# Mutating a nanobody against a PTS IIA subunit

The target is the lactose/cellobiose-specific IIA subunit of the PTS system from Bacilli.

Target sequence: MEERIFEIIIHGGNARGMAYEALEKARAGEYEEVERLLAECKSEMTLAHNTQTKLVQDEIRGDEIKISLLLIHAQDQLMTAMAEQTLILQMIDMQKEINLLKK

Starting nanobody, numbered sequentially along its chain: QVQLVESGGGLVQAGGSLRLSCAASGFTVSDNVMAWYRQAPGKQRELVAAIFTAGSLYKADFVKGRFTISRGNAKNTVYLQMNSLSVEDTAVYYCATTDKNDKFWYFKYWGQGTQVTVSS

This is the structural model for those sequences.
Amino acid sequence: MEERIFEIIIHGGNARGMAYEALEKARAGEYEEVERLLAECKSEMTLAHNTQTKLVQDEIRGDEIKISLLLIHAQDQLMTAMAEQTLILQMIDMQKEINLLKK
Amino acid sequence: QVQLVESGGGLVQAGGSLRLSCAASGFTVSDNVMAWYRQAPGKQRELVAAIFTAGSLYKADFVKGRFTISRGNAKNTVYLQMNSLSVEDTAVYYCATTDKNDKFWYFKYWGQGTQVTVSS
Repeated sequence: MEERIFEIIIHGGNARGMAYEALEKARAGEYEEVERLLAECKSEMTLAHNTQTKLVQDEIRGDEIKISLLLIHAQDQLMTAMAEQTLILQMIDMQKEINLLKK
Repeated sequence: QVQLVESGGGLVQAGGSLRLSCAASGFTVSDNVMAWYRQAPGKQRELVAAIFTAGSLYKADFVKGRFTISRGNAKNTVYLQMNSLSVEDTAVYYCATTDKNDKFWYFKYWGQGTQVTVSS
């Protein structure tokens, strides 16, 4: 279902963008904005992941899921967004320590 | 500089129709992913519809075929045609777009919104 594919792409893209913006705010020391962006990032990631999980569950129950280049692209974008989010969280922690040491 | 200005909101009876417009400046609407979001009081913003650069469309499940997103490239404008409106469609409607230099589909730029109120 193409609409489910687009849900994964849109929400995954938003989550990734919010994570990178949060890192930028951490470099600037704007930590309240970091927390806001990370909360929104988590919300978007959950929406994308829930949609992908539903597709997998439908296939397991015997529904036929048509594999397409667009579906593969959506999966690739989601997986890389999740990996980047995890790494960015670590980078933000490191950036906070760097900011303190540079004072 | 990217600017988005929504218009066309207002008060309408349930079952009625409205057409929202989003006038864009600082970029060409056919070059970006354009989306409509809405936010009802006390609720989180939710994606309503999107139109991609190649013309593919996304519509949220709650739209159920009632809303149509389109572009008027000559006017550099994106539209949301809303039909069969119900009280549950009452919200502030926002136009949003991506940064074309961003390799992610992240809606960074937002308009100030237009109020849609559906009376029973």

Every structure and binding outcome here comes from computation rather than experiment.

## Candidate 1

How is binding affected by two nanobody mutations, A to F at position 50 and W to L at position 105?

Result: Unfavourably. Predicted binding suffers.

In the starting design, our first baseline, A50 in CDR2 grazes target I10, while W105 in CDR3 rests against target I9. The variant cannot be placed reliably on the target. Phenylalanine may crowd the interface, but neither mutation can be blamed separately.

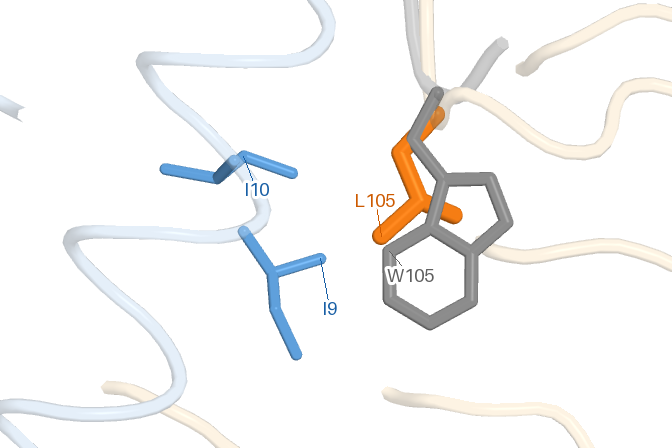
W to L at position 105 near target I9 and I10, with the old side chain gray, the new one orange and target residues blue. Each close-up shows one of several predicted models, with close polar atoms joined by dashes; the text counts only contacts that most of the models share.

## Candidate 2

Does binding get better or worse with K to Y at position 59 and Y to R at position 106?

Result: Far worse, the prediction says.

Binder K59 only brushes target E3, but Y106 lies across target N14, G17 and M18 and hydrogen bonds to E21. No dependable pose emerges for the variant. Losing the well-connected tyrosine seems the likelier cause.

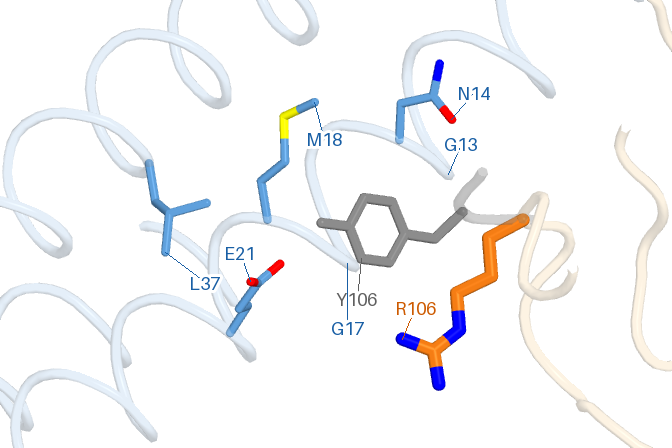
Y to R at position 106, with target N14, G17, M18 and E21.

## Candidate 3

Is Y to V at position 106 a neutral change for binding?

Result: No, it is predicted to be highly detrimental.

This mutation alone leaves the binding mode uncertain. Target G17 has no side chain, so it probably leaves a shallow patch of helix that a flat ring can cover. Short, branched valine can neither span that patch nor hydrogen bond to target E21.

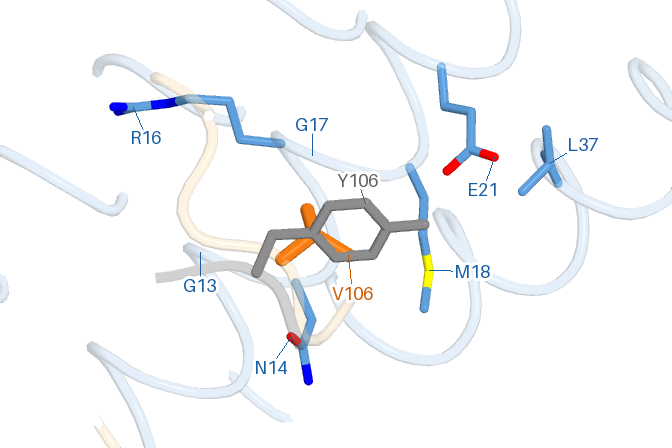
Y to V at position 106, overlaid on the baseline pose beside target N14, G17, M18 and E21.

## Candidate 4

What effect does F to H at position 107 have on binding?

Result: A very favourable one. Predicted binding improves greatly, and this becomes the baseline.

Histidine keeps the backbone hydrogen bond to target N14 but gives up phenylalanine's packing against target I10. Meanwhile, the binder's framework residue L47 gains contact with target H11. A smaller, more polar ring may sit more comfortably beside asparagine and let the framework settle closer.

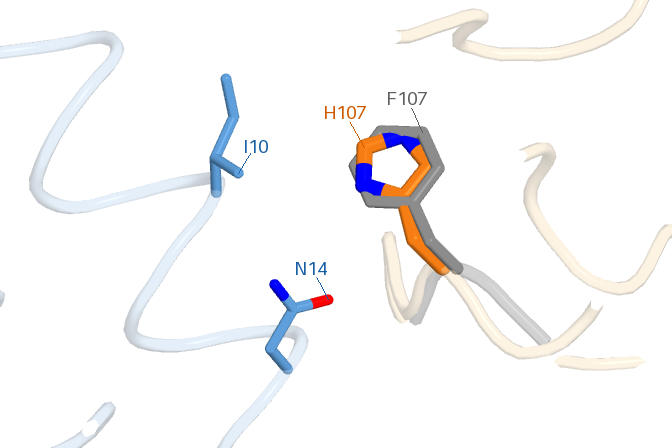
F to H at position 107, with target I10 and N14.

## Candidate 5

Is binding stronger or weaker with Y to T at position 58?

Result: Much weaker, as modelled.

Y58 in CDR2 stretches along target E3, F6, E7 and I10 and hydrogen bonds to E7. Threonine retains only the F6 contact. It has a hydroxyl too, but apparently on too short a side chain to reach the glutamate.

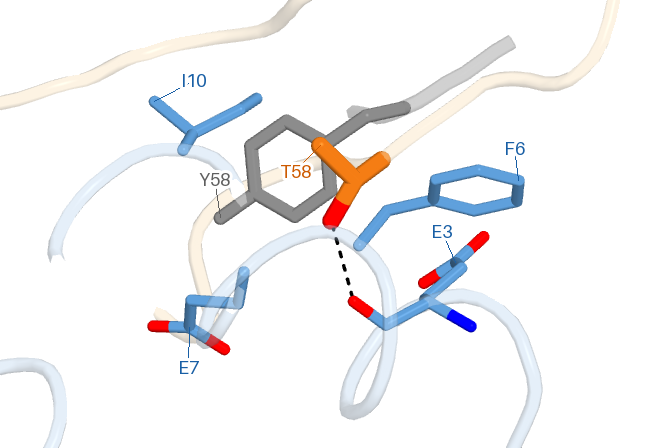
Y to T at position 58, with target E3, F6, E7 and I10.

## Candidate 6

Does K to T at position 108 leave binding unchanged?

Result: No, predicted binding falls sharply.

Binder K108 makes only marginal contact with target E21, yet the variant has no trustworthy pose. Lysine's positive charge may help attract that glutamate, but the contacts alone do not explain so large a loss.

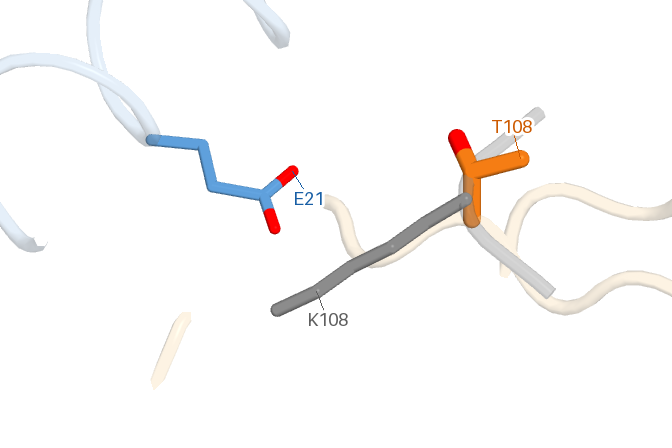
K to T at position 108, overlaid on the baseline pose beside target E21.

## Candidate 7

What happens to binding with W to G at position 105 and H to F at position 107?

Result: It suffers badly in the prediction.

Glycine loses tryptophan's packing against target I9 and merely skims G13 and N14. Binder F107 recovers its contact with target I10, but this reverses the helpful mutation of candidate 4, which probably accounts for some of the loss.

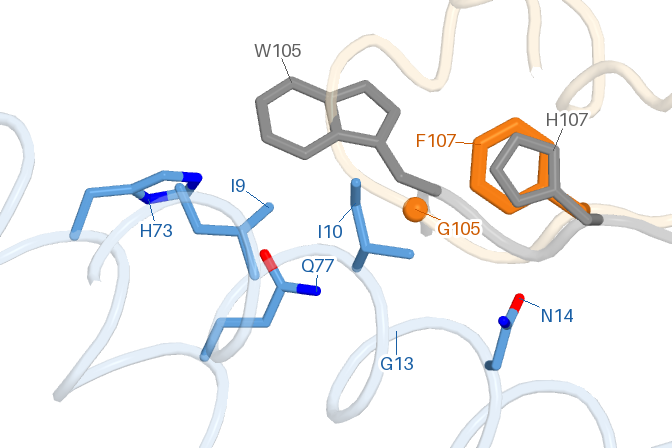
W to G at position 105 and H to F at position 107, with target I9, I10, G13 and N14.

## Candidate 8

Does binding improve or decline with Y to T at position 58 and K to H at position 108?

Result: A steep decline is predicted.

The pair removes the ring covering target F6 and I10 and the lysine near target E21, and no convincing complex results. Threonine at position 58 is already damaging alone, so histidine's share is unknown.

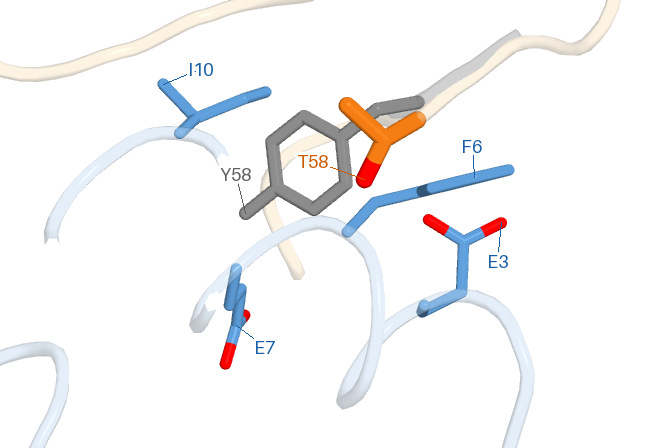
Y to T at position 58, overlaid on the baseline pose beside target E3, F6, E7 and I10.

## Candidate 9

Is Y to K at position 58 neutral as far as binding goes?

Result: No, it is computed to be very harmful.

Lysine might look like a good partner for target E3 and E7, but the variant finds no reliable placement. Tyrosine also covers the hydrophobic target residues F6 and I10, and a flexible, charged chain is presumably a poor substitute there.

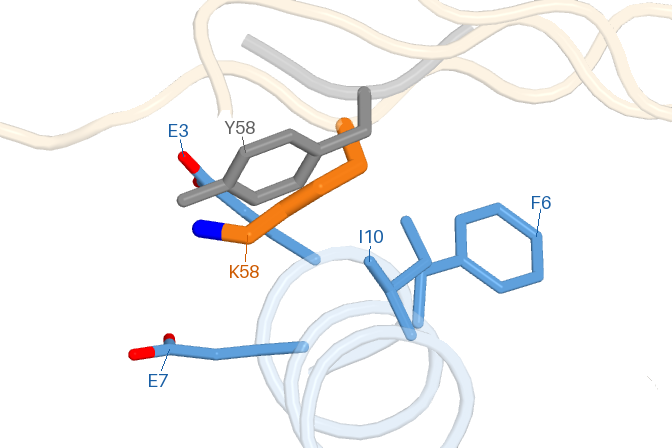
Y to K at position 58, with target E3, F6, E7 and I10.

## Candidate 10

How does Y to N at position 58 affect binding?

Result: Unfavourably. Modelled binding weakens.

Of tyrosine's contacts, asparagine keeps only target F6. Its neighbours shift too: binder S56 leaves target F6, and binder F62 meets target E7. Binder D61 escapes the like charge of E7 but loses its salt bridge to target R4. The tyrosine may therefore help position this whole stretch.

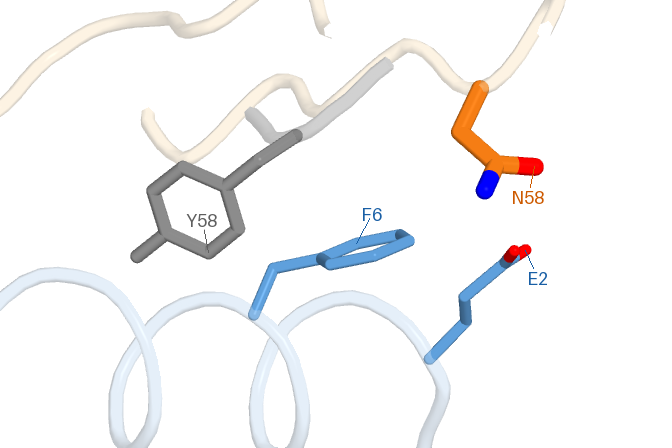
Y to N at position 58, with the baseline overlaid on the new pose beside target E2 and F6.

## Candidate 11

Does binding get worse or better with Y to R at position 58?

Result: Far worse, by prediction.

Arginine offers length, a flat end and a charge opposite to target E3 and E7, yet its pose is unresolved. As with lysine, complementary charge seems unable to replace the ring's packing and the hydroxyl's hydrogen bond.

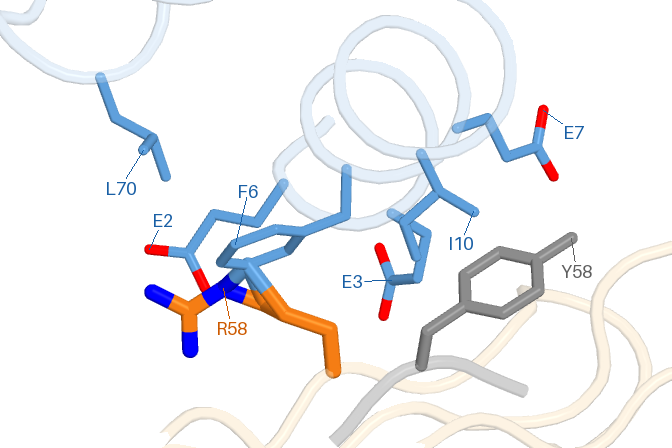
Y to R at position 58, with target E3, F6, E7 and I10.

## Candidate 12

Is the combination of Y to F at position 58 and Y to D at position 106 neutral?

Result: No, it severely reduces predicted binding.

Phenylalanine lacks the hydroxyl that bonds to target E7, while aspartate replaces a ring with a negative charge near target E21. Either could hurt. The variant has no credible pose, and the two effects cannot be separated.

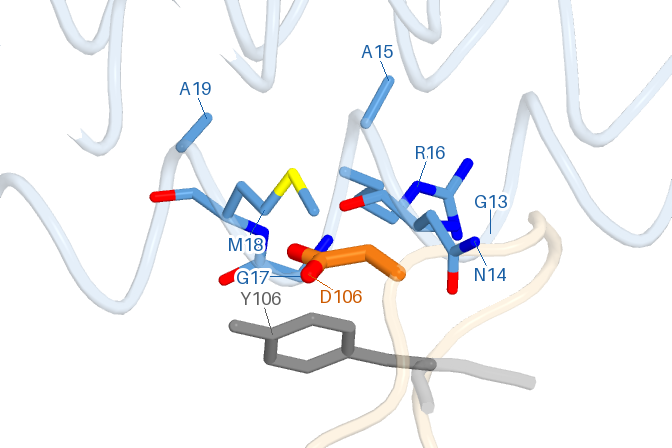
Y to D at position 106, overlaid on the baseline pose beside target N14, G17 and M18.

## Candidate 13

What does F to Y at position 52 do to binding?

Result: It lowers predicted binding.

Both rings sit against target F6 and I10, so the contacts do not explain the difference. One possibility is that the added hydroxyl must shed water in a hydrophobic patch without gaining a hydrogen bond in return.

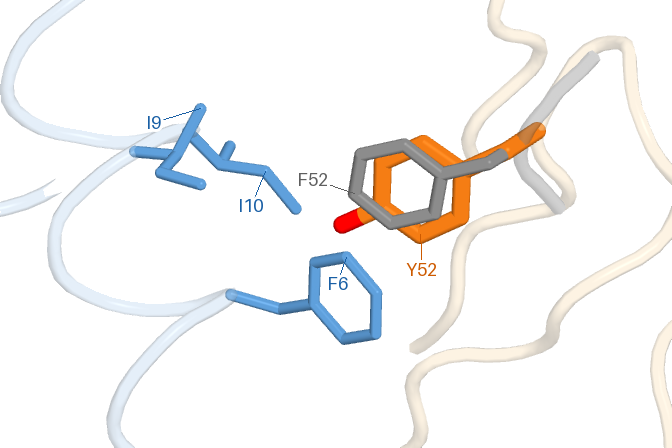
F to Y at position 52, with target F6, I9 and I10.

## Candidate 14

Is binding weaker or stronger with Y to H at position 58 and F to M at position 104?

Result: It is expected to be much weaker.

Histidine still meets target F6, E7 and I10, but loses E3 and the hydrogen bond to E7. Methionine reaches target R16 and Y20, where the baseline's F104 packs only against R16. The lost contacts point to position 58, though neither mutation is tested alone.

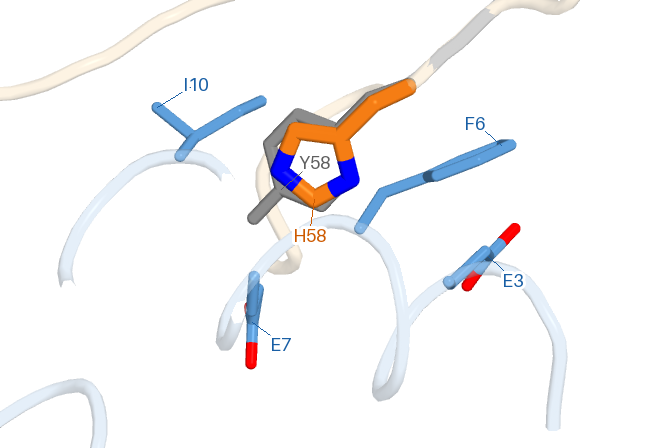
Y to H at position 58, with target E3, F6, E7 and I10.

## Candidate 15

Do V to L at position 33 and F to Y at position 104 leave binding unaltered?

Result: No, they benefit predicted binding, and both join the baseline.

V33 in CDR1 has no consistent target contact, whereas the longer leucine just reaches target I10. At position 104, tyrosine exchanges packing against target R16 for a light touch on G13. These modest contacts do not explain the gain, and the credit belongs to the pair.

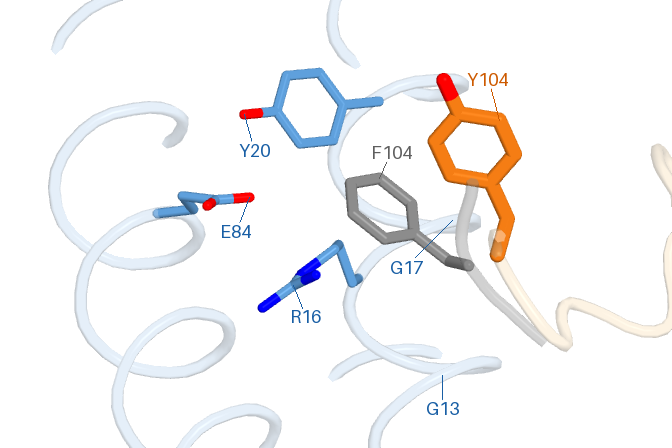
F to Y at position 104, with target G13, R16 and Y20.

## Candidate 16

What is the effect of W to P at position 105?

Result: Favourable. Computed binding improves, and proline enters the baseline.

Proline gives up tryptophan's contact with target I9 and only grazes G13 and G17, but its neighbours gain. Binder Y104 now rests against target Y20, and binder H107 adds a hydrogen bond to target N14. Binder Y106 trades its hydrogen bond with target E21 for packing. Proline restricts the backbone, so it may hold CDR3 in a shape that presents these side chains well.

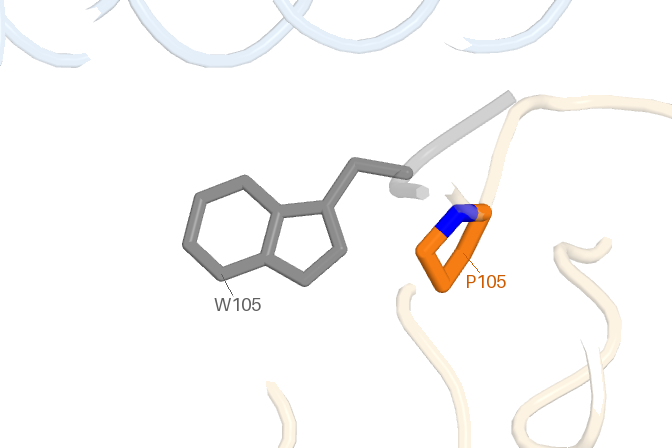
W to P at position 105, with the baseline overlaid on the new pose and no target residue near enough to draw.

## Candidate 17

Does binding rise or fall with P to G at position 105 and H to F at position 107?

Result: It falls a long way in the prediction.

Binder F107 regains target I10, but of histidine's contacts with target N14 it keeps only the backbone hydrogen bond. Binder Y106 also loses its packing there, while glycine just brushes target G13 and N14. A looser loop and a poorer polar match could both contribute.

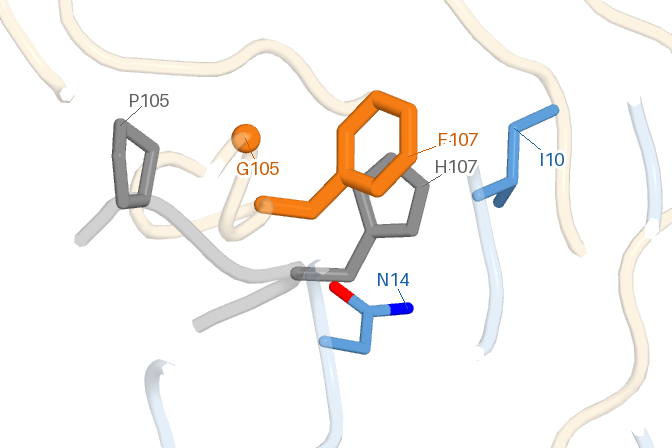
P to G at position 105 and H to F at position 107, with target I10 and N14.

## Candidate 18

Is H to G at position 107 a neutral mutation?

Result: No, it is strongly detrimental to predicted binding.

Histidine nestles against target N14 and hydrogen bonds to it through both backbone and side chain. Glycine could in principle keep the backbone bond, yet no reliable complex emerges. Histidine's advantage over phenylalanine thus seems to involve more than being smaller.

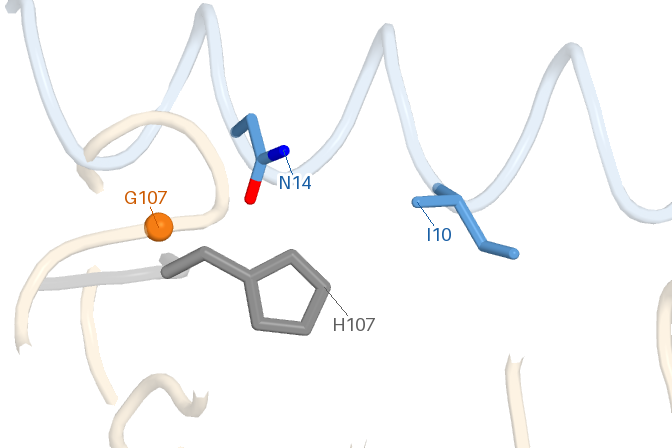
H to G at position 107, overlaid on the baseline pose beside target I10 and N14.

## Candidate 19

How does binding respond to P to I at position 105?

Result: Unfavourably. Predicted binding drops, so proline stays.

Isoleucine lightly touches target I9, G13 and N14. Binder H107 loses its side-chain hydrogen bond to N14, and binder Y106 returns from packing against target E21 to hydrogen bonding with it. Packing against target I10 passes from binder Y58 to L33. This partial reversal of candidate 16 supports the idea that proline helps through loop shape.

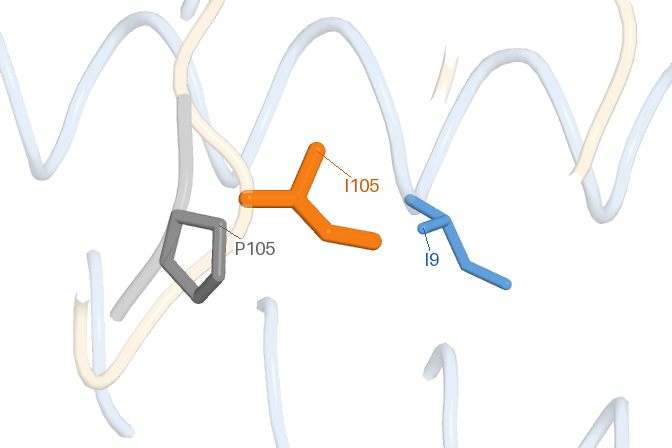
P to I at position 105, with the baseline overlaid on the new pose beside target I9.

## The best design

Candidate 16 ranks highest, with a confidently modelled interface and far better predicted binding than the start. It carries V to L at position 33, F to Y at position 104, W to P at position 105 and F to H at position 107.

Final sequence: QVQLVESGGGLVQAGGSLRLSCAASGFTVSDNLMAWYRQAPGKQRELVAAIFTAGSLYKADFVKGRFTISRGNAKNTVYLQMNSLSVEDTAVYYCATTDKNDKYPYHKYWGQGTQVTVSS

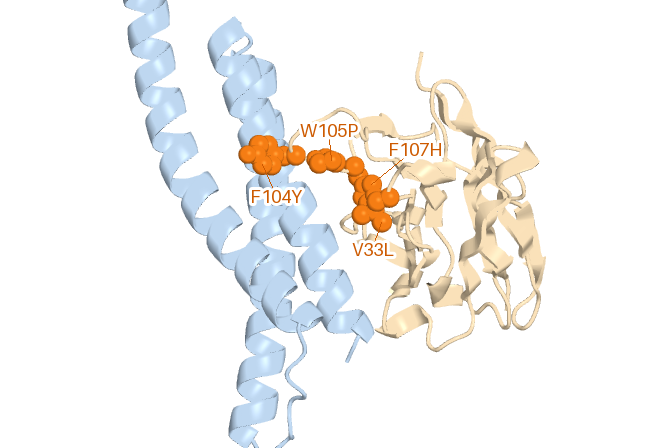
The final complex, with the target pale blue, the binder pale orange and side chains that differ from the start as orange spheres.

## What this target wants from a binder

The predictions favour aromatic rings laid along the target's helical surface. In CDR2, that means phenylalanine at position 52 against target F6, I9 and I10, and tyrosine at position 58 to combine broad packing with a hydrogen bond to target E7.

In CDR3, they favour tyrosine at position 106 over target G17 and M18, histidine at position 107 as a polar partner for target N14, and proline at position 105, probably to shape the loop. Binder Y104, favoured jointly with L33, covers target R16 and Y20. The framework contributes as well: Y37 hydrogen bonds to target N14, L47 lies against target I10 and H11, and D61 forms a salt bridge with target R4.

The predictions discourage short or positively charged side chains at position 58, losing the ring at 106, adding a hydroxyl at 52, phenylalanine or glycine at 107, and threonine in place of lysine at 108.